# Binder design against a putative transcriptional regulator from Eubacteriales

Target sequence: MYQLPESELDIMLIIWKTKEEKIGVNNIAQQLSQQKEITAGALHSYLNRLVEKKFLECCKEGKYRYFKPLISESEYKQEEGKSIVDKLFGGSVSNLVNCLYKKNKLTLKDIEELKDFVDHYSEE

Starting binder sequence: QLLSPVREAWAVEYLREEAEEVFREEYGSSPEEASKYADIIAEEFRIILEERREEERRRRRSQ

Predicted starting complex, target first:
Amino acid sequence: MYQLPESELDIMLIIWKTKEEKIGVNNIAQQLSQQKEITAGALHSYLNRLVEKKFLECCKEGKYRYFKPLISESEYKQEEGKSIVDKLFGGSVSNLVNCLYKKNKLTLKDIEELKDFVDHYSEE
Amino acid sequence: QLLSPVREAWAVEYLREEAEEVFREEYGSSPEEASKYADIIAEEFRIILEERREEERRRRRSQ
């Protein structure tokens, strides 16, 4: 699954929070303006990219465009979280947990090992 | 290098879920024990990520 740039993710987070099946451009713009400055042209460009990436479906009702998510927040969140943790732990989360548990301790030393492990993988 | 707060929260949640499953499935921990150990690991990870974010803020202010 494609990892979204921050501006595109901000838009998806707004869309996923709506309780309606679809959301119009003006509603997205209003909510996005509460957290960042964006031109109308930039918003349309981001929305077009999300449609091209198949995160959104665009439909037209009269002269207004509406968008509806094709990828759920739950699905994206799971894949993104996994990717981040895999990068930080080298794909060895299970091995880390097993090592700490096999020593019969989630001790202060085990917690320190977790910190060292994260610092090592994120220095890159 | 720094993750946004939303992505950090997702990473912490994923780590917690993975750790809980390992304790329950591979070590036979009770649901209560698995949840407890997973919470400890996840909280420690969250603290590590917050410390890294605070260090980056200090670095940017000194520049």
């Amino acid at each position: 699954m494609y990892q979204l740039p921050e501006s595109e993710l901000d838009i998806m987070l707004i869309i996923w929070k709506t309780k309606e099946e679809k959301i119009g451009v003006n509603n997205i713009a209003q909510q996005l303006s509460q957290q960042k400055e964006i031109t109308a042209g930039a918003l349309h460009s981001y929305l077009n990219r999300l449609v091209e990436k198949k995160f959104l479906e665009c439909c037209k009702e009269g002269k207004y465009r509406y968008f509806k998510p094709l990828i759920s927040e739950s699905e994206y969140k799971q894949e993104e979280g996994k990717s981040i943790v895999d990068k930080l732990f080298g794909g060895s989360v299970s091995n880390l947990v097993n090592c700490l548990y096999k020593k019969n301790k989630l001790t202060l030393k085990d917690i320190e090992e977790l910190k060292d492990f994260v610092d090592h993988y994120s220095e890159e | 290098q720094l993750l946004s707060p939303v992505r950090e929260a997702w990473a912490v949640e994923y780590l917690r879920e993975e750790a809980e499953e390992v304790f329950r499935e591979e070590y036979g921990s009770s649901p209560e024990e698995a949840s407890k150990y997973a919470d400890i690991i996840a909280e420690e990870f969250r603290i590590i990520l917050e410390e890294r974010r605070e260090e980056e803020r200090r670095r940017r202010r000194s520049q």

All structures and binding effects here come from computed models of the complex, not from measurement.

## Candidate 1

Q: What does Glu13Asp + Glu26Trp, in the binder's first helix, do?

A: It is predicted to impair binding. Shortening Glu13 to Asp loses the salt bridge to target Lys77, probably for lack of reach. Trp26 rests against target Ser94 but gives up the hydrogen bond Glu26 made to target Asn98. The starting binder remains the working design.

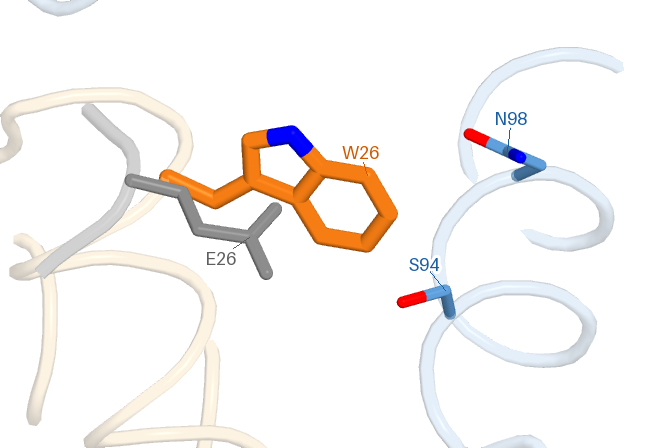
Glu26Trp with target Ser94 and Asn98; close-ups show old side chains in gray, new ones in orange and target residues in blue. Dashes in these pictures mark polar contacts in a single prediction; the description keeps to bonds found in a majority of the models.

## Candidate 2

Q: How does Tyr27Gln + Ile48Pro, one substitution per helix, fare?

A: The modelled interaction gets weaker. Tyr27 hydrogen-bonded to the backbone of target Asn98 and lay against target Tyr101, while Ile48 met target Leu114, Lys115 and Val118. Neither replacement holds a steady contact, and proline may also distort the second helix. Both are dropped.

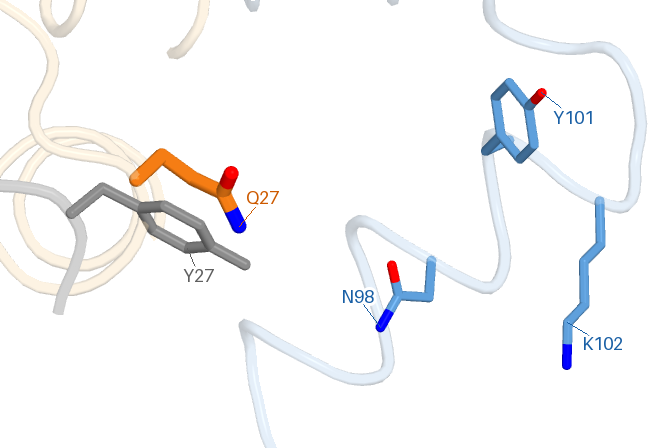
Tyr27Gln with target Asn98, Tyr101 and Lys102.

## Candidate 3

Q: What about Tyr27Gln + Glu44Gly?

A: This pair is predicted to improve binding and is adopted into the working design. The binder settles into a new position, where Gln27 hydrogen-bonds to the side chain and backbone of target Glu113. Gly44 only grazes target Leu96, whereas Glu44 lay against target Ile111 and Leu114.

Binder Val22 leaves target Ser94 and Val97 to join binder Ala19 and Phe23 on target Phe117. Removing the side chain at 44 may allow this rearrangement, though neither substitution is tested alone.

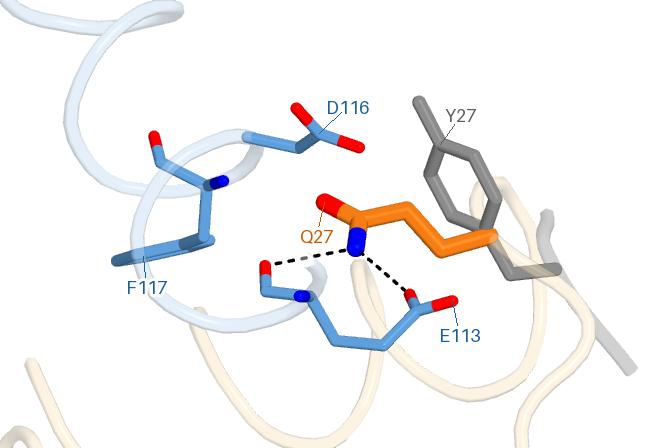
Tyr27Gln with target Glu113, Asp116 and Phe117, the old binder overlaid on the new pose.

## Candidate 4

Q: What follows from Ile48Gln + Leu49Tyr in the second helix?

A: Predicted binding weakens, so neither is kept. Ile48 only brushed target Leu96, and polar Gln48 does little more along target Asn95, Leu96 and Cys99. The larger Tyr49 loses Leu49's light touch on target Leu88, and binder Phe45 leaves target Val85, suggesting disturbed hydrophobic packing.

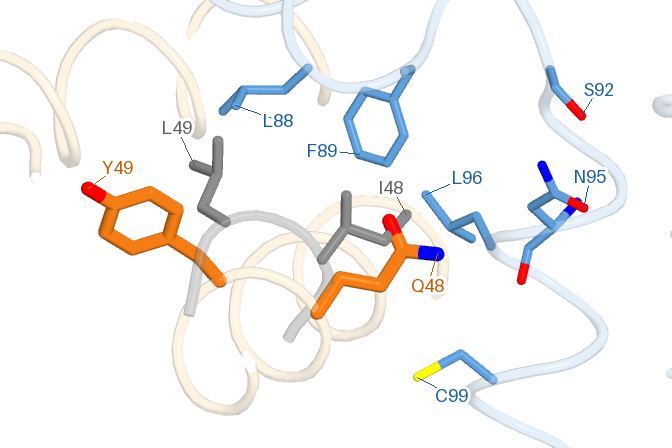
Ile48Gln + Leu49Tyr with target residues including Leu88, Asn95, Leu96 and Cys99.

## Candidate 5

Q: How does the binder respond to Glu13Arg + Tyr14Phe + Lys36Leu?

A: The modelled interaction gets much weaker, with no reliable placement of the binder, and the set is discarded. Glu13 paired with target Lys77 and Lys36 with target Asp110; reversing one charge and removing the other plausibly costs both salt bridges. Phe14 keeps the ring that lay over target Gly81, Lys82 and Val85, but its own effect is unknown.

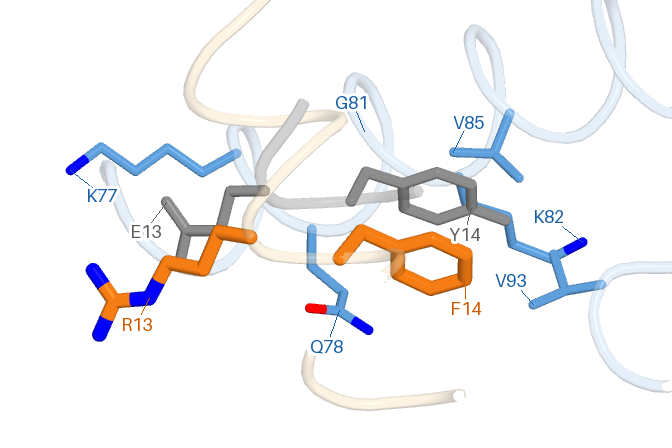
Tyr14Phe + Glu13Arg with target residues including Lys77, Gly81, Lys82 and Val85.

## Candidate 6

Q: What is the effect of Ala11Pro + Glu51Arg?

A: It is predicted to impair binding severely, leaving the bound arrangement uncertain. Ala11 sat against target Ile84, and proline there would interrupt the first helix's backbone hydrogen bonds. Glu51 had no steady partner, making proline the likelier cause. The working design stands.

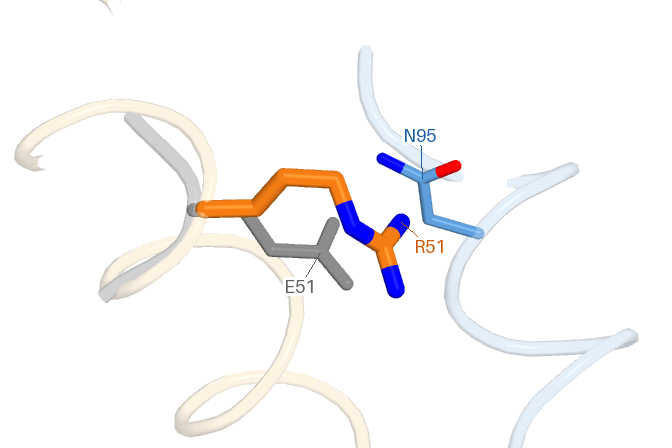
Glu51Arg with target Asn95, the variant overlaid on the earlier design's pose.

## Candidate 7

Q: Where does Phe23Ile + Arg52Phe lead?

A: To a weaker modelled interaction, so the pair is set aside. Phe23 nestled against target Leu114 and Phe117. With Ile23, the binder moves toward target Val97 and Tyr101, and its Ala19 and Val22 leave target Phe117. Phe52 merely skims target Asp119, whereas Arg52 rested on target Leu88. The ring at 23 may help hold the binder in position.

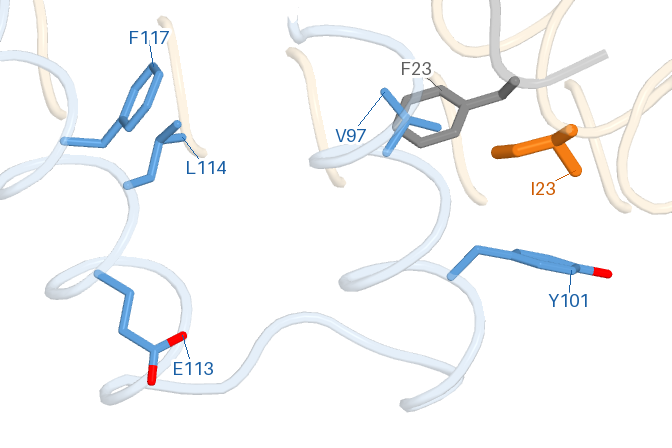
Phe23Ile with target residues including Val97, Tyr101, Leu114 and Phe117.

## Candidate 8

Q: How does Ala11Val + Glu18Ser + Leu49Val turn out?

A: Predicted binding falls sharply, no dependable complex emerges, and none is retained. Glu18 and Leu49 only lightly touched target Tyr121 and Leu88, respectively. Valine may crowd Ala11's place against target Ile84, and all three replacements favor helices less than the originals.

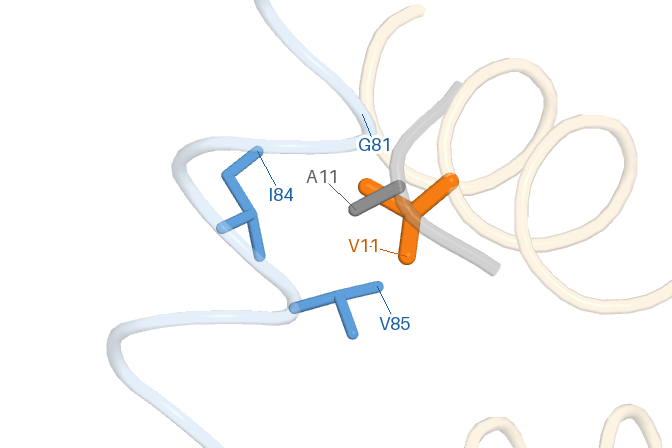
Ala11Val with target Gly81, Ile84 and Val85.

## Candidate 9

Q: What happens with Arg7Met + Glu51Val?

A: The modelled interaction becomes far weaker, with the binder's position unresolved. Arg7 formed salt bridges to target Glu6 and Glu80, hydrogen-bonded to the backbone of target Leu4 and lay against target Leu9. Neutral methionine cannot reproduce that polar network, which probably matters more than replacing the unengaged Glu51. Both are dropped.

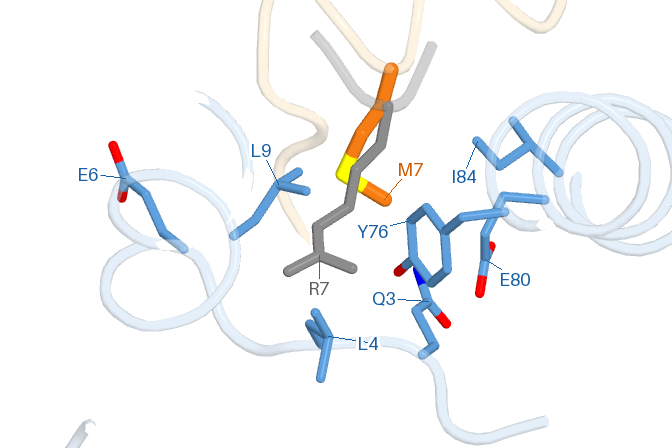
Arg7Met with target residues including Leu4, Glu6, Leu9 and Glu80.

## Candidate 10

Q: What does Leu3Val + Glu33Trp + Tyr37Arg do?

A: It is predicted to impair binding greatly and yields no trustworthy placement, so it is not kept. Leu3, in the opening loop, touched target Ile84. In the second helix, Glu33 paired with target Lys109, while Tyr37 hydrogen-bonded to target Asp110 and covered target Glu113 and Leu114. Losing the charge and the phenol ring could loosen this patch, but the effects cannot be separated.

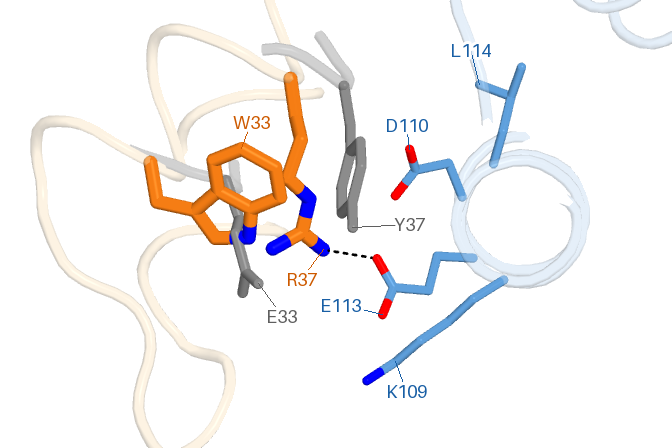
Tyr37Arg + Glu33Trp with target Lys109, Asp110, Glu113 and Leu114.

## Candidate 11

Q: How does Trp10Met + Phe23Leu, in the first helix, compare?

A: The modelled interaction gets weaker, and the working design is unchanged. Met10 keeps Trp10's contacts with target Leu9, Tyr76, Lys77 and Glu80 but misses target Leu13. Leu23 lets go of target Leu114 and Phe117. Although binder Ile40 gains target Leu106, the smaller side chains apparently cover less than the aromatic rings did.

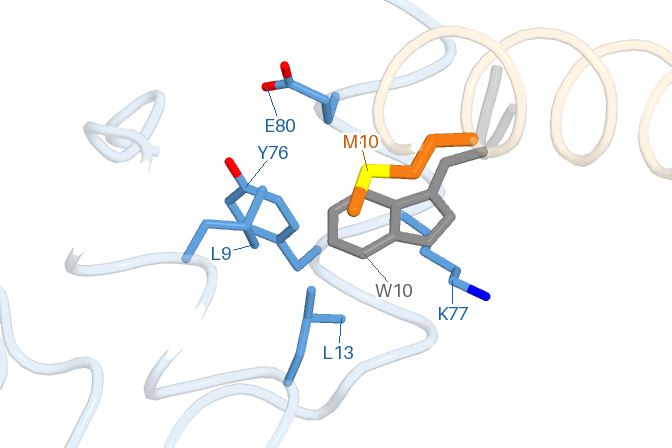
Trp10Met with target Leu9, Leu13, Tyr76, Lys77 and Glu80.

## Candidate 12

Q: What comes of Val22Ile + Glu55Arg?

A: The modelled interaction gets stronger, and both join the working design. Ile22 keeps valine's contact with target Phe117 and also reaches target Tyr121, while binder Gln27 gains packing against target Phe117. Position 55 has no steady partner before or after, so isoleucine's extra carbon against these rings is the likelier explanation.

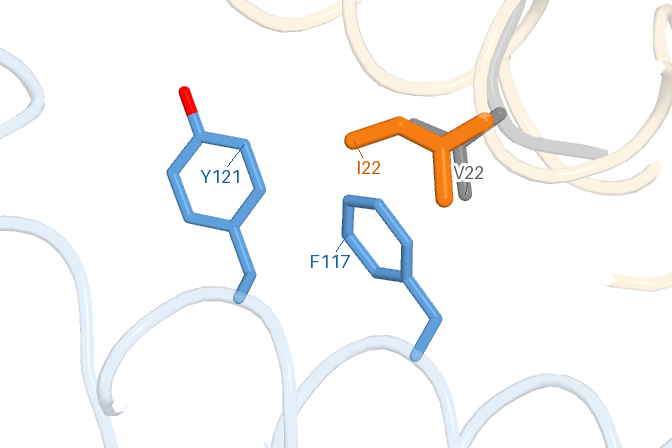
Val22Ile with target Phe117 and Tyr121.

## Candidate 13

Q: What is the result of Val6Ile + Glu18Asp + Ile48Ala?

A: It is predicted to improve binding, and all three are carried forward. Ile6 reaches target Leu13, which Val6 was no longer steadily touching. Asp18 hydrogen-bonds to target Tyr121, where Glu18 simply leaned on it. Ala48 meets target Ser92 and Asn95 in place of Ile48's partners, target Val93 and Leu96.

Binder Phe45 gains target Ser92, though binder Ile41 loses target Phe89. A small, helix-friendly residue at 48 may allow a closer fit, but no substitution can take sole credit.

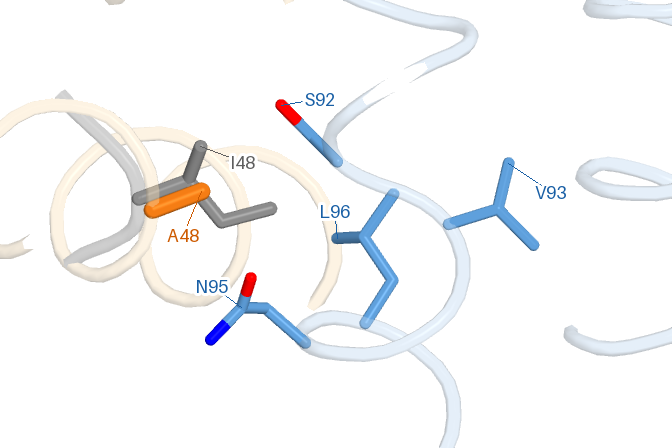
Ile48Ala with target Ser92, Val93, Asn95 and Leu96.

## Candidate 14

Q: How does Lys36Ile + Gly44Leu, in the second helix, fare?

A: Predicted binding drops steeply, with no credible bound arrangement, and both are discarded. Isoleucine cannot make Lys36's salt bridge to target Asp110. Gly44 just brushed target Asn95, Leu96 and Cys99, where there may be too little room for leucine.

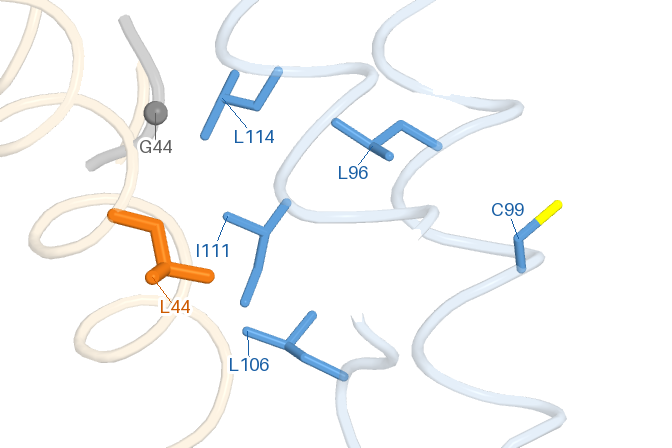
Gly44Leu with target residues including Leu96, Cys99 and Leu114.

## Candidate 15

Q: What does Arg7Lys + Tyr37Val do?

A: The modelled interaction gets much weaker, so neither is adopted. Of Arg7's partners, Lys7 retains only target Glu80, suggesting that positive charge cannot replace arginine's broad hydrogen-bonding group. Val37 loses Tyr37's hold on target Asp110, Glu113 and Leu114. The binder shifts, and its Leu15 and Asp18 leave target Tyr121.

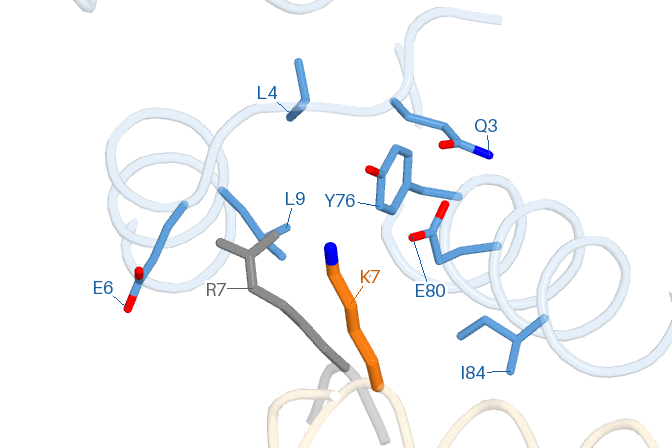
Arg7Lys with target residues including Leu4, Glu6, Leu9 and Glu80.

## Candidate 16

Q: What about Glu13Lys + Lys36Ile?

A: The pair is predicted to impair binding heavily and is dropped. The salt bridges to target Lys77 and Asp110 both vanish, and neither replacement finds a steady partner. The binder slides, bringing its Ile22 and Phe23 onto target Val97. As in candidate 5, these charge pairs may help keep the helices aligned on the target.

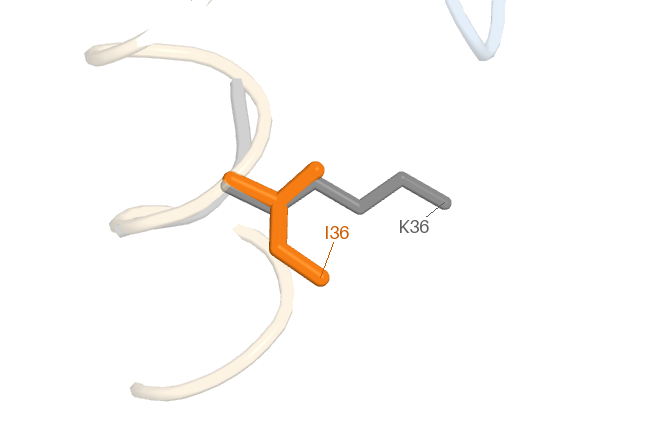
Lys36Ile, with the old binder overlaid on the new pose and no target residue near enough to draw.

## Candidate 17

Q: What follows from Ser29Arg + Gly44Leu?

A: A far weaker modelled interaction, leaving the working design as it is. In the connecting loop, Ser29 grazed target Glu113, whereas Arg29 hydrogen-bonds to target Asn104. Leu44 meets target Leu114, but the binder is displaced, and its Leu15, Asp18 and Ile22 all lose target Tyr121. With candidate 14, this suggests that bulk at 44 obstructs the preferred fit.

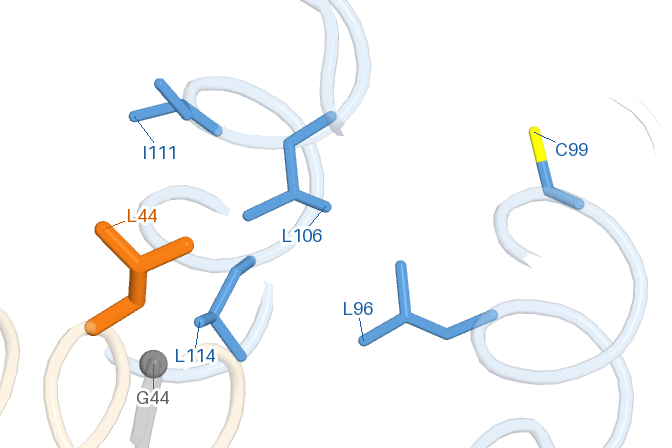
Gly44Leu with target residues including Leu96, Cys99 and Leu114.

## Candidate 18

Q: How does Leu15Phe + Ala19Ile, in the first helix, turn out?

A: Predicted binding is greatly impaired, and neither is kept. Phe15 retains target Val85 and Phe89 but trades target Tyr121 for Val93 and Leu96. Ile19 meets target Val93 and Val97 instead of Ala19's partner, target Phe117. Binder Asp18 and Ile22 also lose target Tyr121. The added bulk seems to push the binder off these aromatic residues.

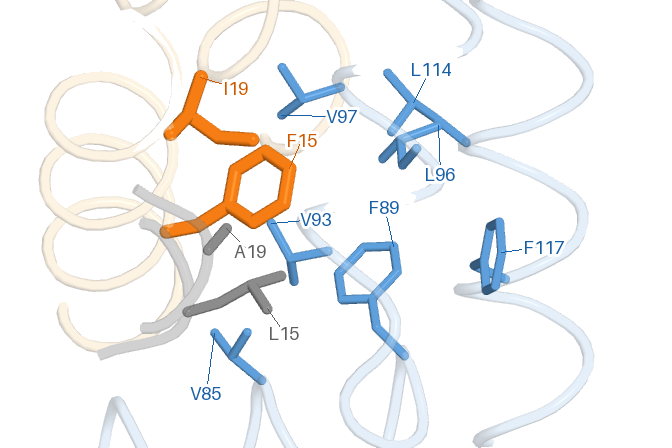
Leu15Phe + Ala19Ile with target residues including Val85, Phe89, Val93, Val97 and Phe117.

## Candidate 19

Q: What is the effect of Glu33Val + Ile41Lys?

A: The modelled interaction gets much weaker, and the pair is set aside. Val33 loses the salt bridge to target Lys109. Ile41 sat against target Leu114 and Phe117, a hydrophobic surface that probably suits a charge poorly. Lys41 meets target Leu100 instead as the binder shifts, and binder Leu15 loses target Val85 and Tyr121.

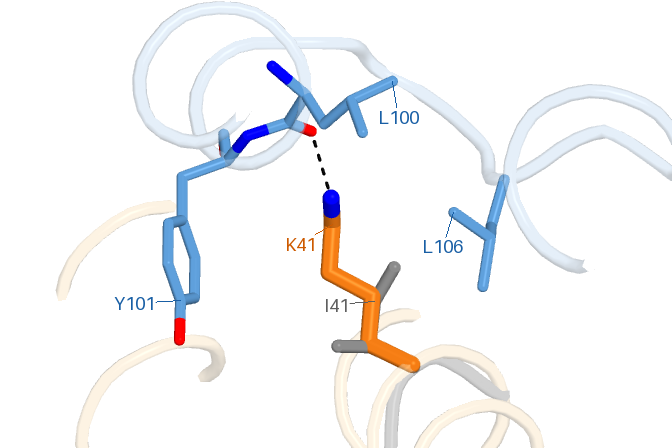
Ile41Lys with target Leu100, Tyr101 and Leu106, the old binder overlaid on the new pose.

## The final design

Candidate 13 is the best overall, with a confidently modelled interface and much stronger predicted binding than the starting binder. It carries Val6Ile + Glu18Asp + Val22Ile + Tyr27Gln + Glu44Gly + Ile48Ala + Glu55Arg.

Final binder sequence: QLLSPIREAWAVEYLREDAEEIFREEQGSSPEEASKYADIIAEGFRIALEERRERERRRRRSQ

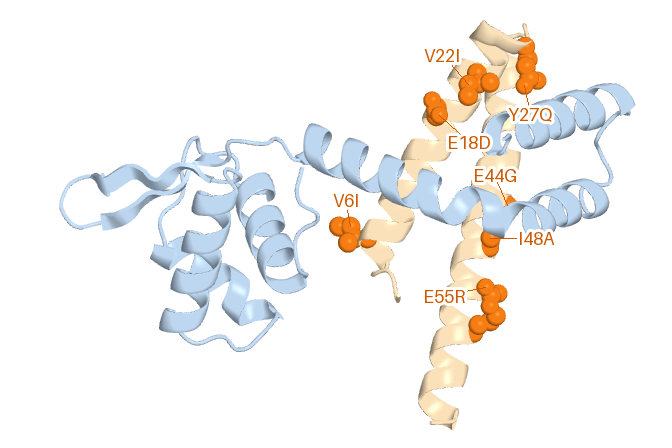
The whole final complex, with the target pale blue, the binder pale orange and side chains that differ from the start as orange spheres.

## What this target wants

Because substitutions came in groups, preferences at single positions are inferences.

The predictions favor a hydrophobic center, with binder Leu15, Ala19, Ile22, Phe23 and Ile41 covering target Phe89, Leu114, Phe117 and Tyr121. Binder Tyr14 and Phe45 add rings against target Val85, while binder Ile6 and Trp10 reach target Leu13. Small side chains appear to suit binder positions 11, 19, 44 and 48.

Around this center, they favor complementary charges: binder Arg7 with target Glu6 and Glu80, binder Glu13 with target Lys77, binder Glu33 with target Lys109, and binder Lys36 with target Asp110. Binder Asp18, Gln27 and Tyr37 supply hydrogen bonds to target Tyr121, Glu113 and Asp110, respectively.

The predictions argue against helical prolines, broken salt bridges, smaller replacements for the aromatics at binder positions 10, 23 and 37, a charge at 41, and added bulk at 15, 19 or 44. New contacts are not expected to help when they come at the cost of the binder's hold on target Phe117 and Tyr121.